Side-chain substitutions in a nanobody against a bacterial DUF1653 protein

The site addressed here on a bacterial DUF1653 domain-containing protein mixes charges of both signs with aromatic and other nonpolar groups. A binder must cover the nonpolar surface while finding partners for the polar groups it takes out of water. All structures, and all judgments of whether binding rises, falls or holds, are computed rather than measured.

Target sequence: MKIGKYQHYKGKTYEVIGIAQHSETLEELVVYRAPYKSVEFGENVLWVRPLKMFGESIKIDGKDVPRFKYIGRG

Starting nanobody sequence: QVQLQESGGGLVQAGGSLRLSCAASGSTISGKLAGWYRQAPGKQREFVAISGDGRANYAGSVKGRFTISRDNAKNTVYLQMNSLEPEDTAVYYCNVKRDGDDYWGQGTQVTVSA

Here is the predicted structure of the unmutated complex.
Amino acid sequence: MKIGKYQHYKGKTYEVIGIAQHSETLEELVVYRAPYKSVEFGENVLWVRPLKMFGESIKIDGKDVPRFKYIGRG
Amino acid sequence: QVQLQESGGGLVQAGGSLRLSCAASGSTISGKLAGWYRQAPGKQREFVAISGDGRANYAGSVKGRFTISRDNAKNTVYLQMNSLEPEDTAVYYCNVKRDGDDYWGQGTQVTVSA
């Protein structure tokens, strides 16, 4: 999995910082930053998501679309 | 596809209480963020409360008066609203978040009379 910017299929961009391991289960977790301010969560929040889920595709109008697409390091 | 149905709205006097329910179908809410937003006439939809499985965040205006909770076995999210004020009058919407997507119910009207 590449480090850098990913675009959610609805258009928002996130910065993947790395892959962590859950200290008790060894599950691999993608660490990514939402470079946005929200009233719910604050700003520049670091999120984690299971690697398997981050890398999954979804069905949109009958087509497989990656939920998060790598778009480079910029 | 998550479908959401709110209930429990109504008319209540200031100082009173209401409990809103949001039944989810089509997907489990376990492991997902679920919350409540509201929209008063002439205003934009605003955040009220949101929870995961272990933690909740609240808008400052409702903190201490409102409590979000969930029952994952019933696939349902609740909003307990205490010490209601006329300024709490709004349509209340249930929200479930999934990987950058938002799912919304149709809303339930809450009216708080002086």

Residues are numbered sequentially along each chain, not by an antibody convention. The starting nanobody contacts two regions. Its L33 (CDR1), I50 and N57 (CDR2), and Y37 and F47 (framework) surround a target loop comprising V39, E40 and F41. Its CDR3 meets target H8, Y9, K10, R49 and R67. Each variant is compared with the parent sequence, the best design up to that point.

R98W replaces a CDR3 arginine that lies close to the like charge of target R67. The variant is predicted to bind far better and becomes the parent sequence. W98 rests against target M53, while binder D99 gains a hydrogen bond to target H8 and binder D101 loses one to target Y9. The gain probably combines relief of repulsion with new nonpolar contact.

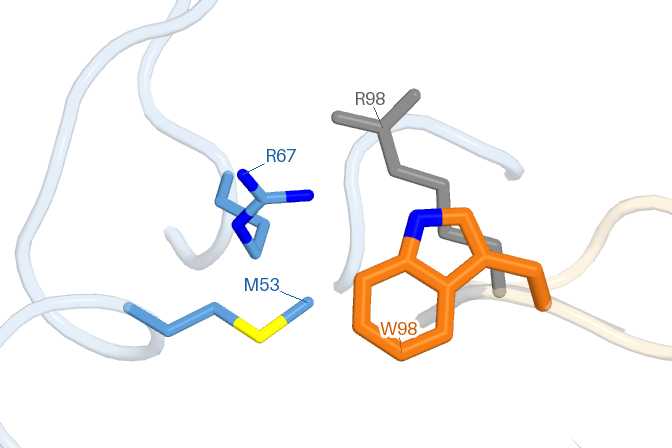
R98W beside target M53 and R67, with the old side chain gray, the new one orange and target residues blue. Here and below, any dashes link polar atoms that lie close in one sampled model; the discussion ignores those that don't recur across predictions.

G100D and D101Q alter adjacent CDR3 positions: the glycine only grazes target H8 and K10, and the aspartate forms a salt bridge with K10. With both present, predicted binding is enhanced, and both are carried forward. D100 contacts target H8, K10 and Y14 and hydrogen bonds to Y14, while Q101 lies against K10 and hydrogen bonds to target Y9. These contacts plausibly outweigh the lost salt bridge, although the two contributions cannot be separated.

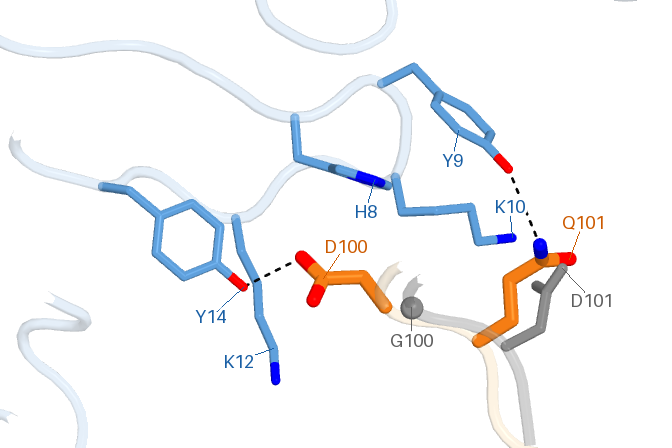
G100D and D101Q with target H8, Y9, K10 and Y14.

D99I removes a CDR3 aspartate that forms salt bridges with target R49 and R67, hydrogen bonds to H8 and touches M53. The predicted result is much weaker binding, so the parent is retained. I99 keeps only the M53 contact, and binder D100 shifts away from target Y14. Isoleucine cannot pair with the arginines or accept a side-chain hydrogen bond, which likely explains the loss.

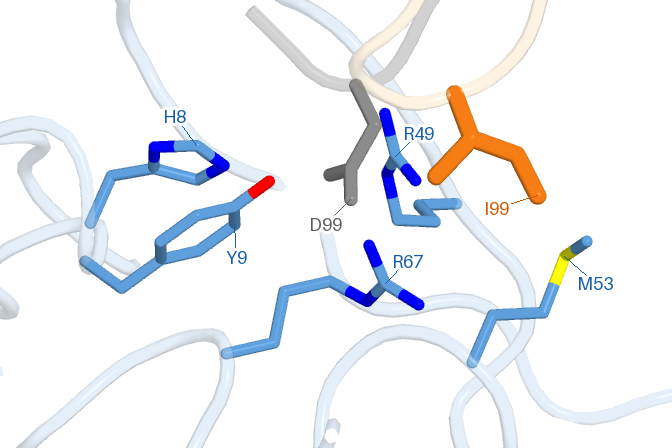
D99I with target H8, R49, M53 and R67.

L33F enlarges a CDR1 leucine that lies against target F41. Following this substitution, the modelled complex is about equally stable, and the leucine stays. F33 reaches target W47 as well as F41, and binder K97 forms a salt bridge with target E40. The position seems to have room for a ring, but the added contacts bring no evident benefit.

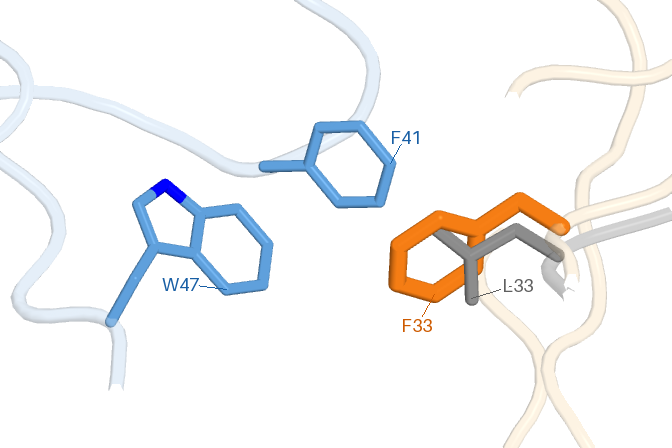
L33F with target F41 and W47.

N57S and D100S replace the CDR2 asparagine that hydrogen bonds to the backbone of target E40 and the aspartate contacting target H8, K10 and Y14. This interface is predicted to bind far worse, and neither is kept. S57 preserves the backbone bond, whereas S100 touches only K10. The lost H8 and Y14 contacts are the likelier cause, though neither substitution is tested alone.

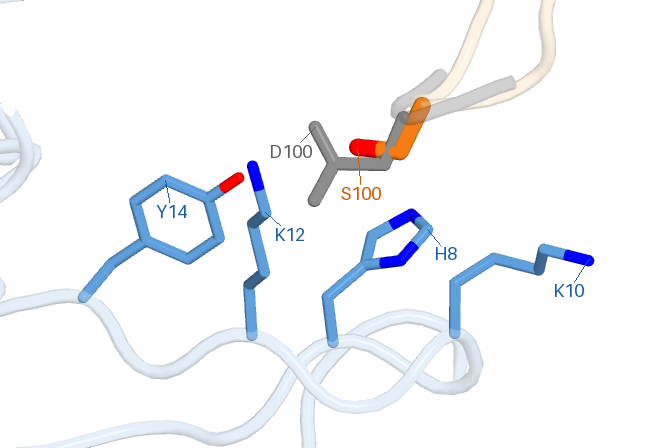
D100S with target H8, K10 and Y14.

N57R places a long, positive side chain where asparagine bonds to the backbone of target E40. The variant shows no predicted gain or loss and is not adopted. R57 keeps that bond and also lies against target E40 and F41, without forming a salt bridge. A bond to the target backbone can evidently be made by quite different side chains.

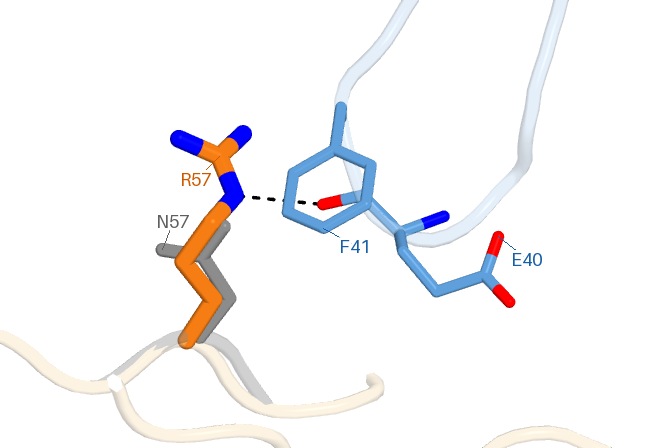
N57R with target E40 and F41.

G54V and D100Y change a CDR2 glycine with no persistent target contact and the aspartate that touches target H8, K10 and Y14. In their presence, computed binding is enhanced, and both enter the parent sequence. Y100 lies against H8 and Y14 and hydrogen bonds to target Y32, and binder D99 packs more closely with H8. V54 still makes no lasting contact. A ring that covers aromatic surface and supplies a hydroxyl is a plausible source of the gain, but an indirect effect of V54 is not excluded.

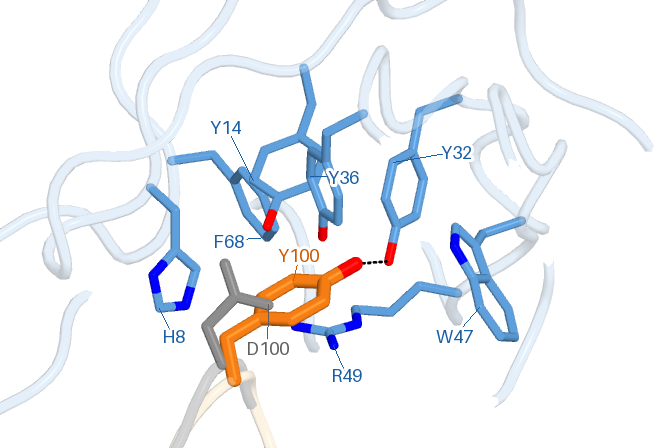
D100Y with target H8, Y14 and Y32.

I50S and D99L replace the isoleucine against target F41 and the aspartate paired with target R49 and R67. Much weaker binding is predicted, and the parent stands. No reliable bound arrangement emerges, so new contacts cannot be assigned. The variant gives up nonpolar bulk in one region and charge pairing in the other, and either could contribute.

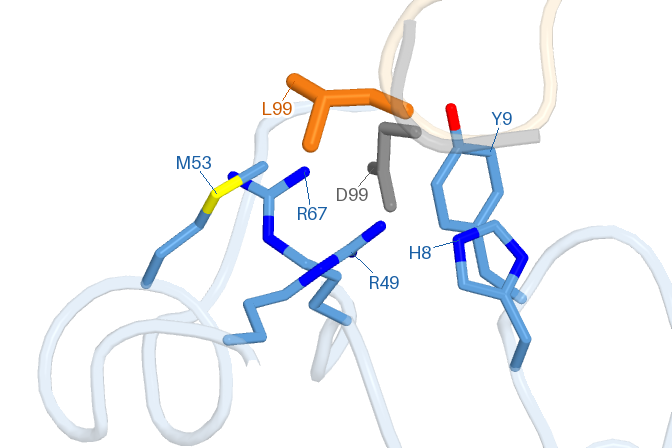
D99L, laid onto the earlier design's pose, with target H8, R49, M53 and R67.

N57H and Y100Q alter the asparagine bonded to the target E40 backbone and the tyrosine contacting target H8, Y14 and Y32. The resulting complex is predicted to be less stable and is set aside. H57 keeps the backbone bond and touches target F41. Q100 hydrogen bonds to H8 and Y14 but not Y32, and binder D99 loses its backbone bond to H8. That disturbance may matter, but the contacts do not identify which substitution is responsible.

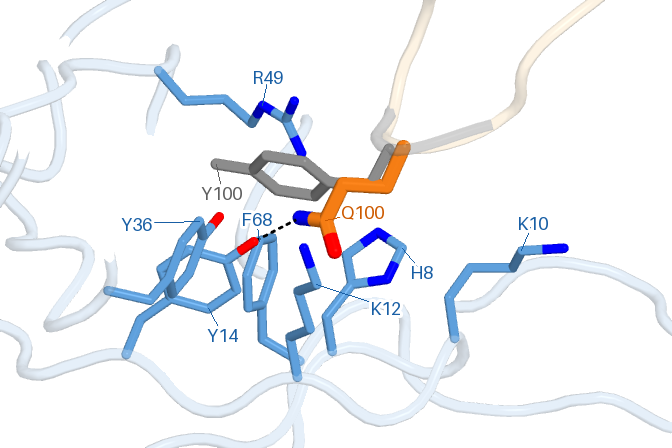
Y100Q with target H8 and Y14.

N57T and D99Q change the same asparagine, at the target E40 backbone, and the aspartate engaging target H8, R49 and R67. The interface is expected to bind far worse, so both are discarded. The model cannot place this variant with confidence. Glutamine is polar but neutral, which suggests that polarity cannot stand in for the charge at position 99, although T57 may also contribute.

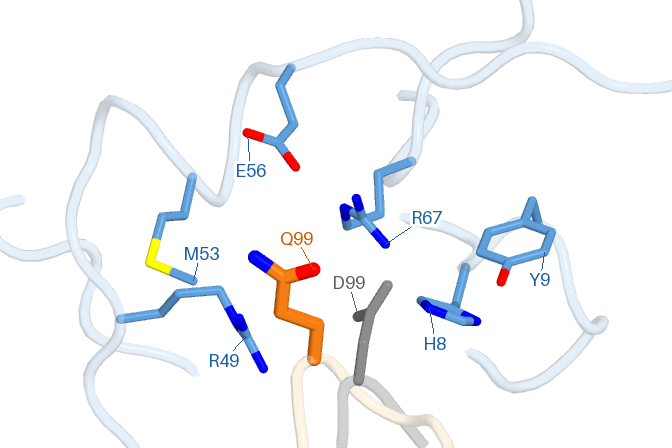
D99Q with target H8, R49 and R67.

K97N and Y100T replace a CDR3 lysine, which in the current parent forms a salt bridge with target E40, and the tyrosine spanning target H8, Y14 and Y32. The variant is predicted to bind far worse and is dropped. N97 makes no sustained contact, and T100 touches and hydrogen bonds to H8 alone. Both side chains appear too short to reach their predecessors' full set of partners.

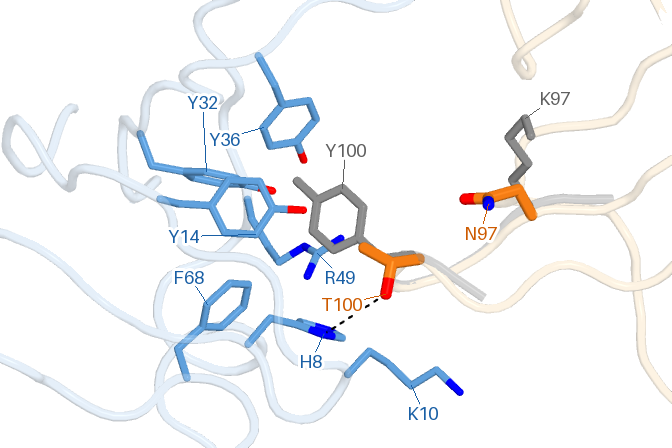
Y100T and K97N, with target residues including H8, Y14 and Y32.

D99Y and Q101D remove the aspartate paired with target R49 and R67 and the glutamine contacting target Y9 and K10. In their presence, predicted binding is greatly diminished, and the parent is unchanged. Y99 lies against R49, M53 and R67 without salt bridges or bonds to target H8, and binder W98 loses contact with M53. D101 regains its salt bridge with K10. An acid at position 101 apparently cannot compensate for losing the one at 99.

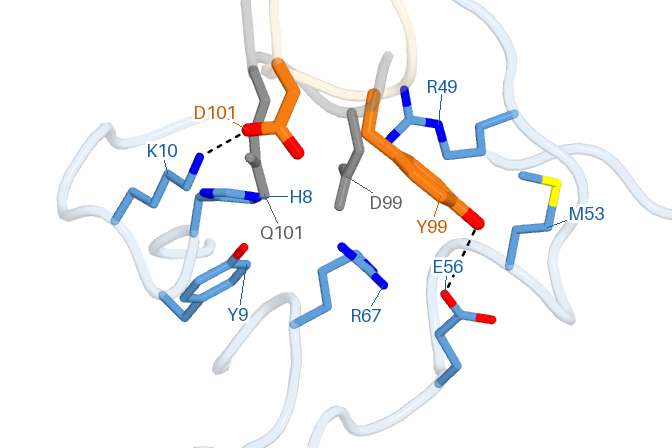
D99Y and Q101D with target Y9, K10, R49, M53 and R67.

Y100W substitutes a larger aromatic group for the tyrosine that lies against target H8 and Y14 and hydrogen bonds to Y32. The prediction is weaker binding, so tyrosine is retained. W100 contacts target H8, Y14, Y32 and W47 but lacks the Y32 hydrogen bond, and the bond to target Y9 passes from binder Q101 to D99. Broader packing seems not to make up for the lost polar interaction.

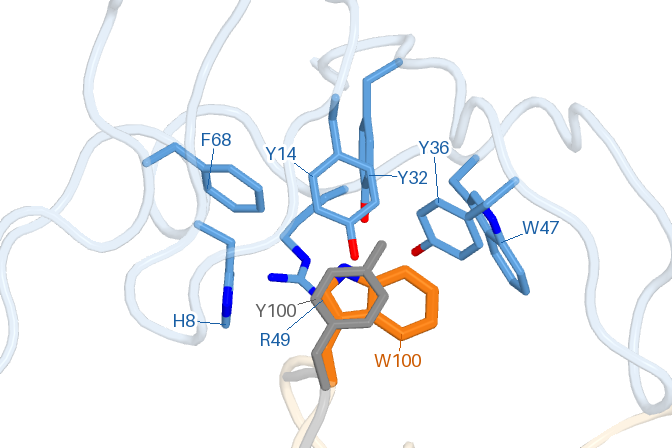
Y100W with target H8, Y14, Y32 and W47.

L33I and I50L exchange leucine and isoleucine at the positions flanking target F41. After the exchange, the modelled complex is less stable, and it is not kept. Both residues still touch F41, L50 also reaches target E40, and binder K97 adds contact with F41. The contacts do not explain the loss, though altered branching may impair the fit.

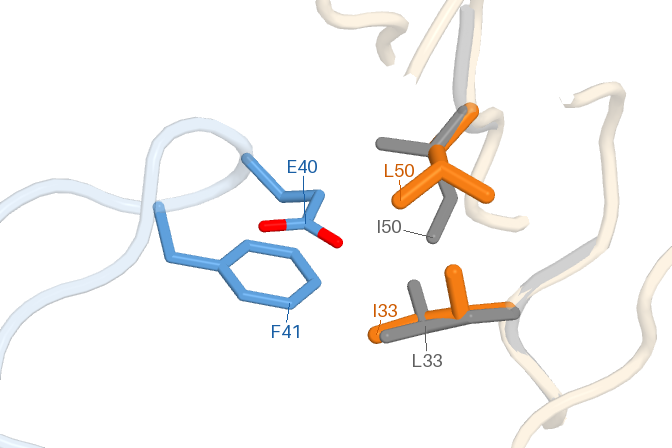
I50L and L33I with target E40 and F41.

K97T and D99Y replace the lysine paired with target E40 and the aspartate paired with target R49 and R67. The interface is predicted to bind far worse, and the parent remains. No dependable binding geometry is obtained. Removing salt bridges from both regions at once is the probable cause.

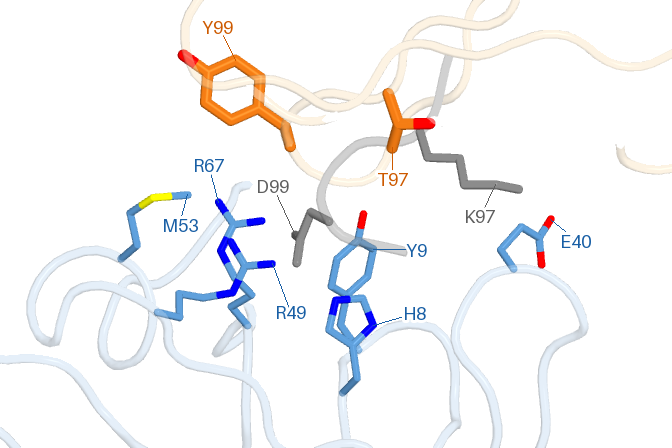
D99Y and K97T with target H8, E40, R49 and R67.

K97W and Y100A again change the lysine at target E40, together with the tyrosine at target H8, Y14 and Y32. This variant is expected to bind far worse and is dropped. W97 finds no stable contact, A100 touches only target H8 and K10, and binder D99 separates from target M53. The lost salt bridge and the vacated aromatic surface probably both contribute.

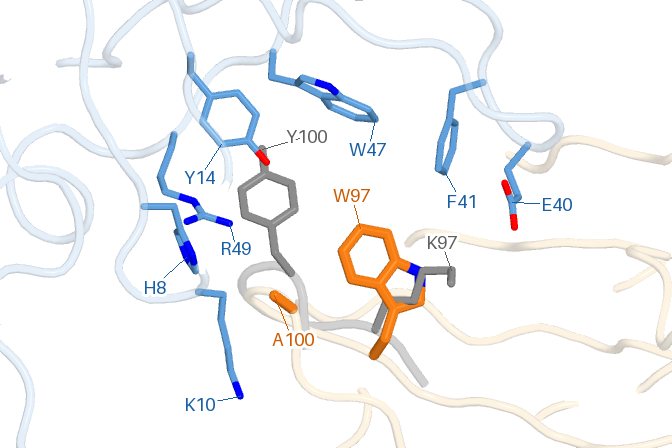
Y100A and K97W with target H8, K10, Y14 and E40.

L33V and I50T shorten both aliphatic side chains against target F41. With these substitutions, computed binding is sharply diminished, and neither is adopted. The bound position is too uncertain to assign contacts. Smaller side chains, one of them polar, would be expected to cover the phenylalanine ring poorly.

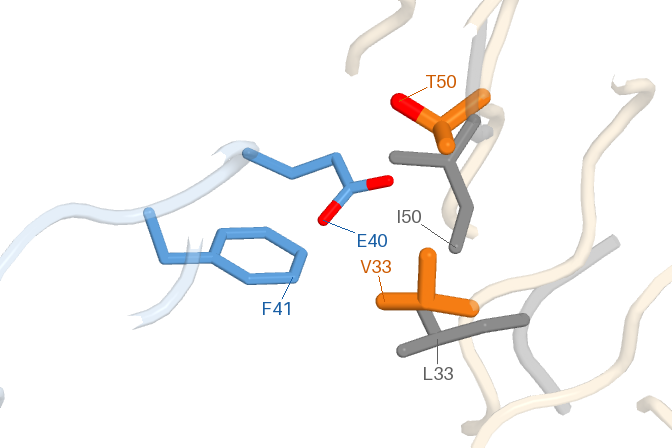
I50T and L33V with target E40 and F41.

I50L and Y100F modify the isoleucine against target F41 and remove the hydroxyl that bonds to target Y32. Weaker binding is the predicted outcome, and the parent is kept. L50 still touches F41. F100 behaves like W100, contacting target H8, Y14, Y32 and W47 without the hydrogen bond, and the target Y9 bond again moves from binder Q101 to D99. This supports a role for the hydroxyl, but I50L also occurs in another weakened variant and may share responsibility.

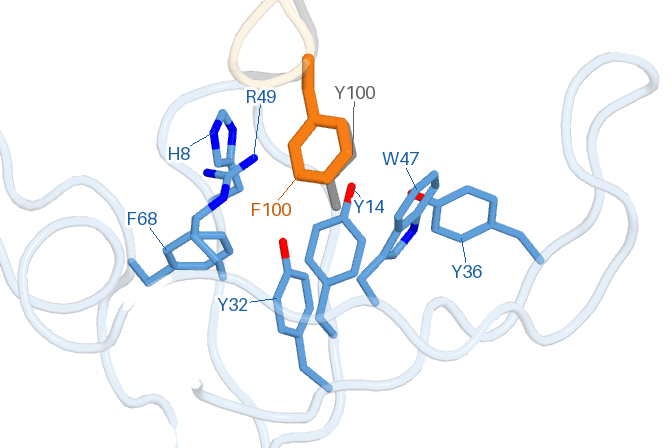
Y100F with target H8, Y14, Y32 and W47.

Y100E introduces a flexible acid in place of the ring contacting target H8, Y14 and Y32. Following this substitution, the complex is predicted to be about equally stable, and tyrosine stays. E100 hydrogen bonds to H8 and Y14 and lies against both and target K10, while binder D99 packs less closely with H8. A ring is therefore apparently dispensable. Q100 makes similar bonds yet fares worse, which could reflect its lack of charge near K10 or the accompanying N57H.

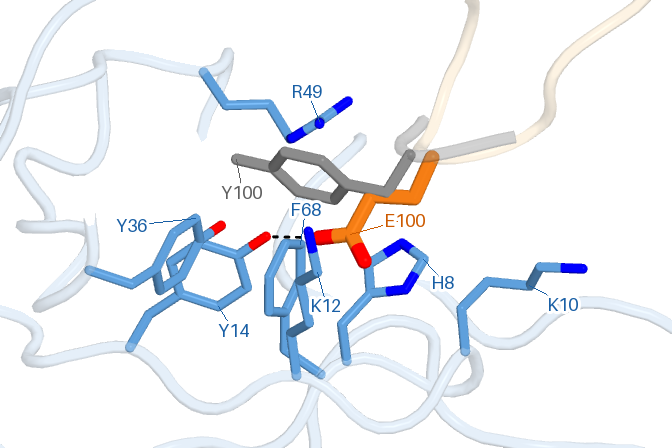
Y100E with target H8, K10 and Y14.

The best design overall carries G54V, R98W, G100Y and D101Q. It is predicted to bind far better than the starting nanobody, with moderate confidence in the modelled interface.

Final nanobody sequence: QVQLQESGGGLVQAGGSLRLSCAASGSTISGKLAGWYRQAPGKQREFVAISGDVRANYAGSVKGRFTISRDNAKNTVYLQMNSLEPEDTAVYYCNVKWDYQDYWGQGTQVTVSA

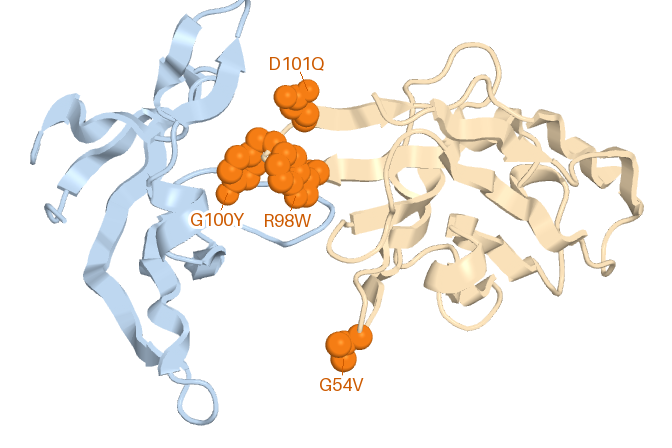
The final complex, with the target pale blue, the binder pale orange and side chains that differ from the start shown as orange spheres.

The predictions favor an interface centered on CDR3. Binder position 99 calls for aspartate, which pairs with target R49 and R67 and bonds to H8; every variant replacing it is predicted to bind far worse. Position 98 favors tryptophan against target M53 over a positive charge near R67. Position 100 favors tyrosine or glutamate, each of which covers target H8 and Y14 and hydrogen bonds to a target tyrosine. Glutamine at 101 contacts target Y9 and K10, although its benefit, like that of V54, is not isolated.

Around the target's V39–F41 loop, the predictions favor keeping leucine or phenylalanine at binder position 33, isoleucine at 50, lysine at 97 opposite target E40, and a backbone hydrogen-bonding residue such as asparagine or arginine at 57. The evidence for positions 50 and 97 comes only from paired substitutions, and binder Y37 and F47 contact this loop but are untested. The changes to avoid are neutral residues at 99, very short side chains or rings without a hydroxyl at 100, loss of the lysine at 97, and reduced nonpolar bulk around target F41.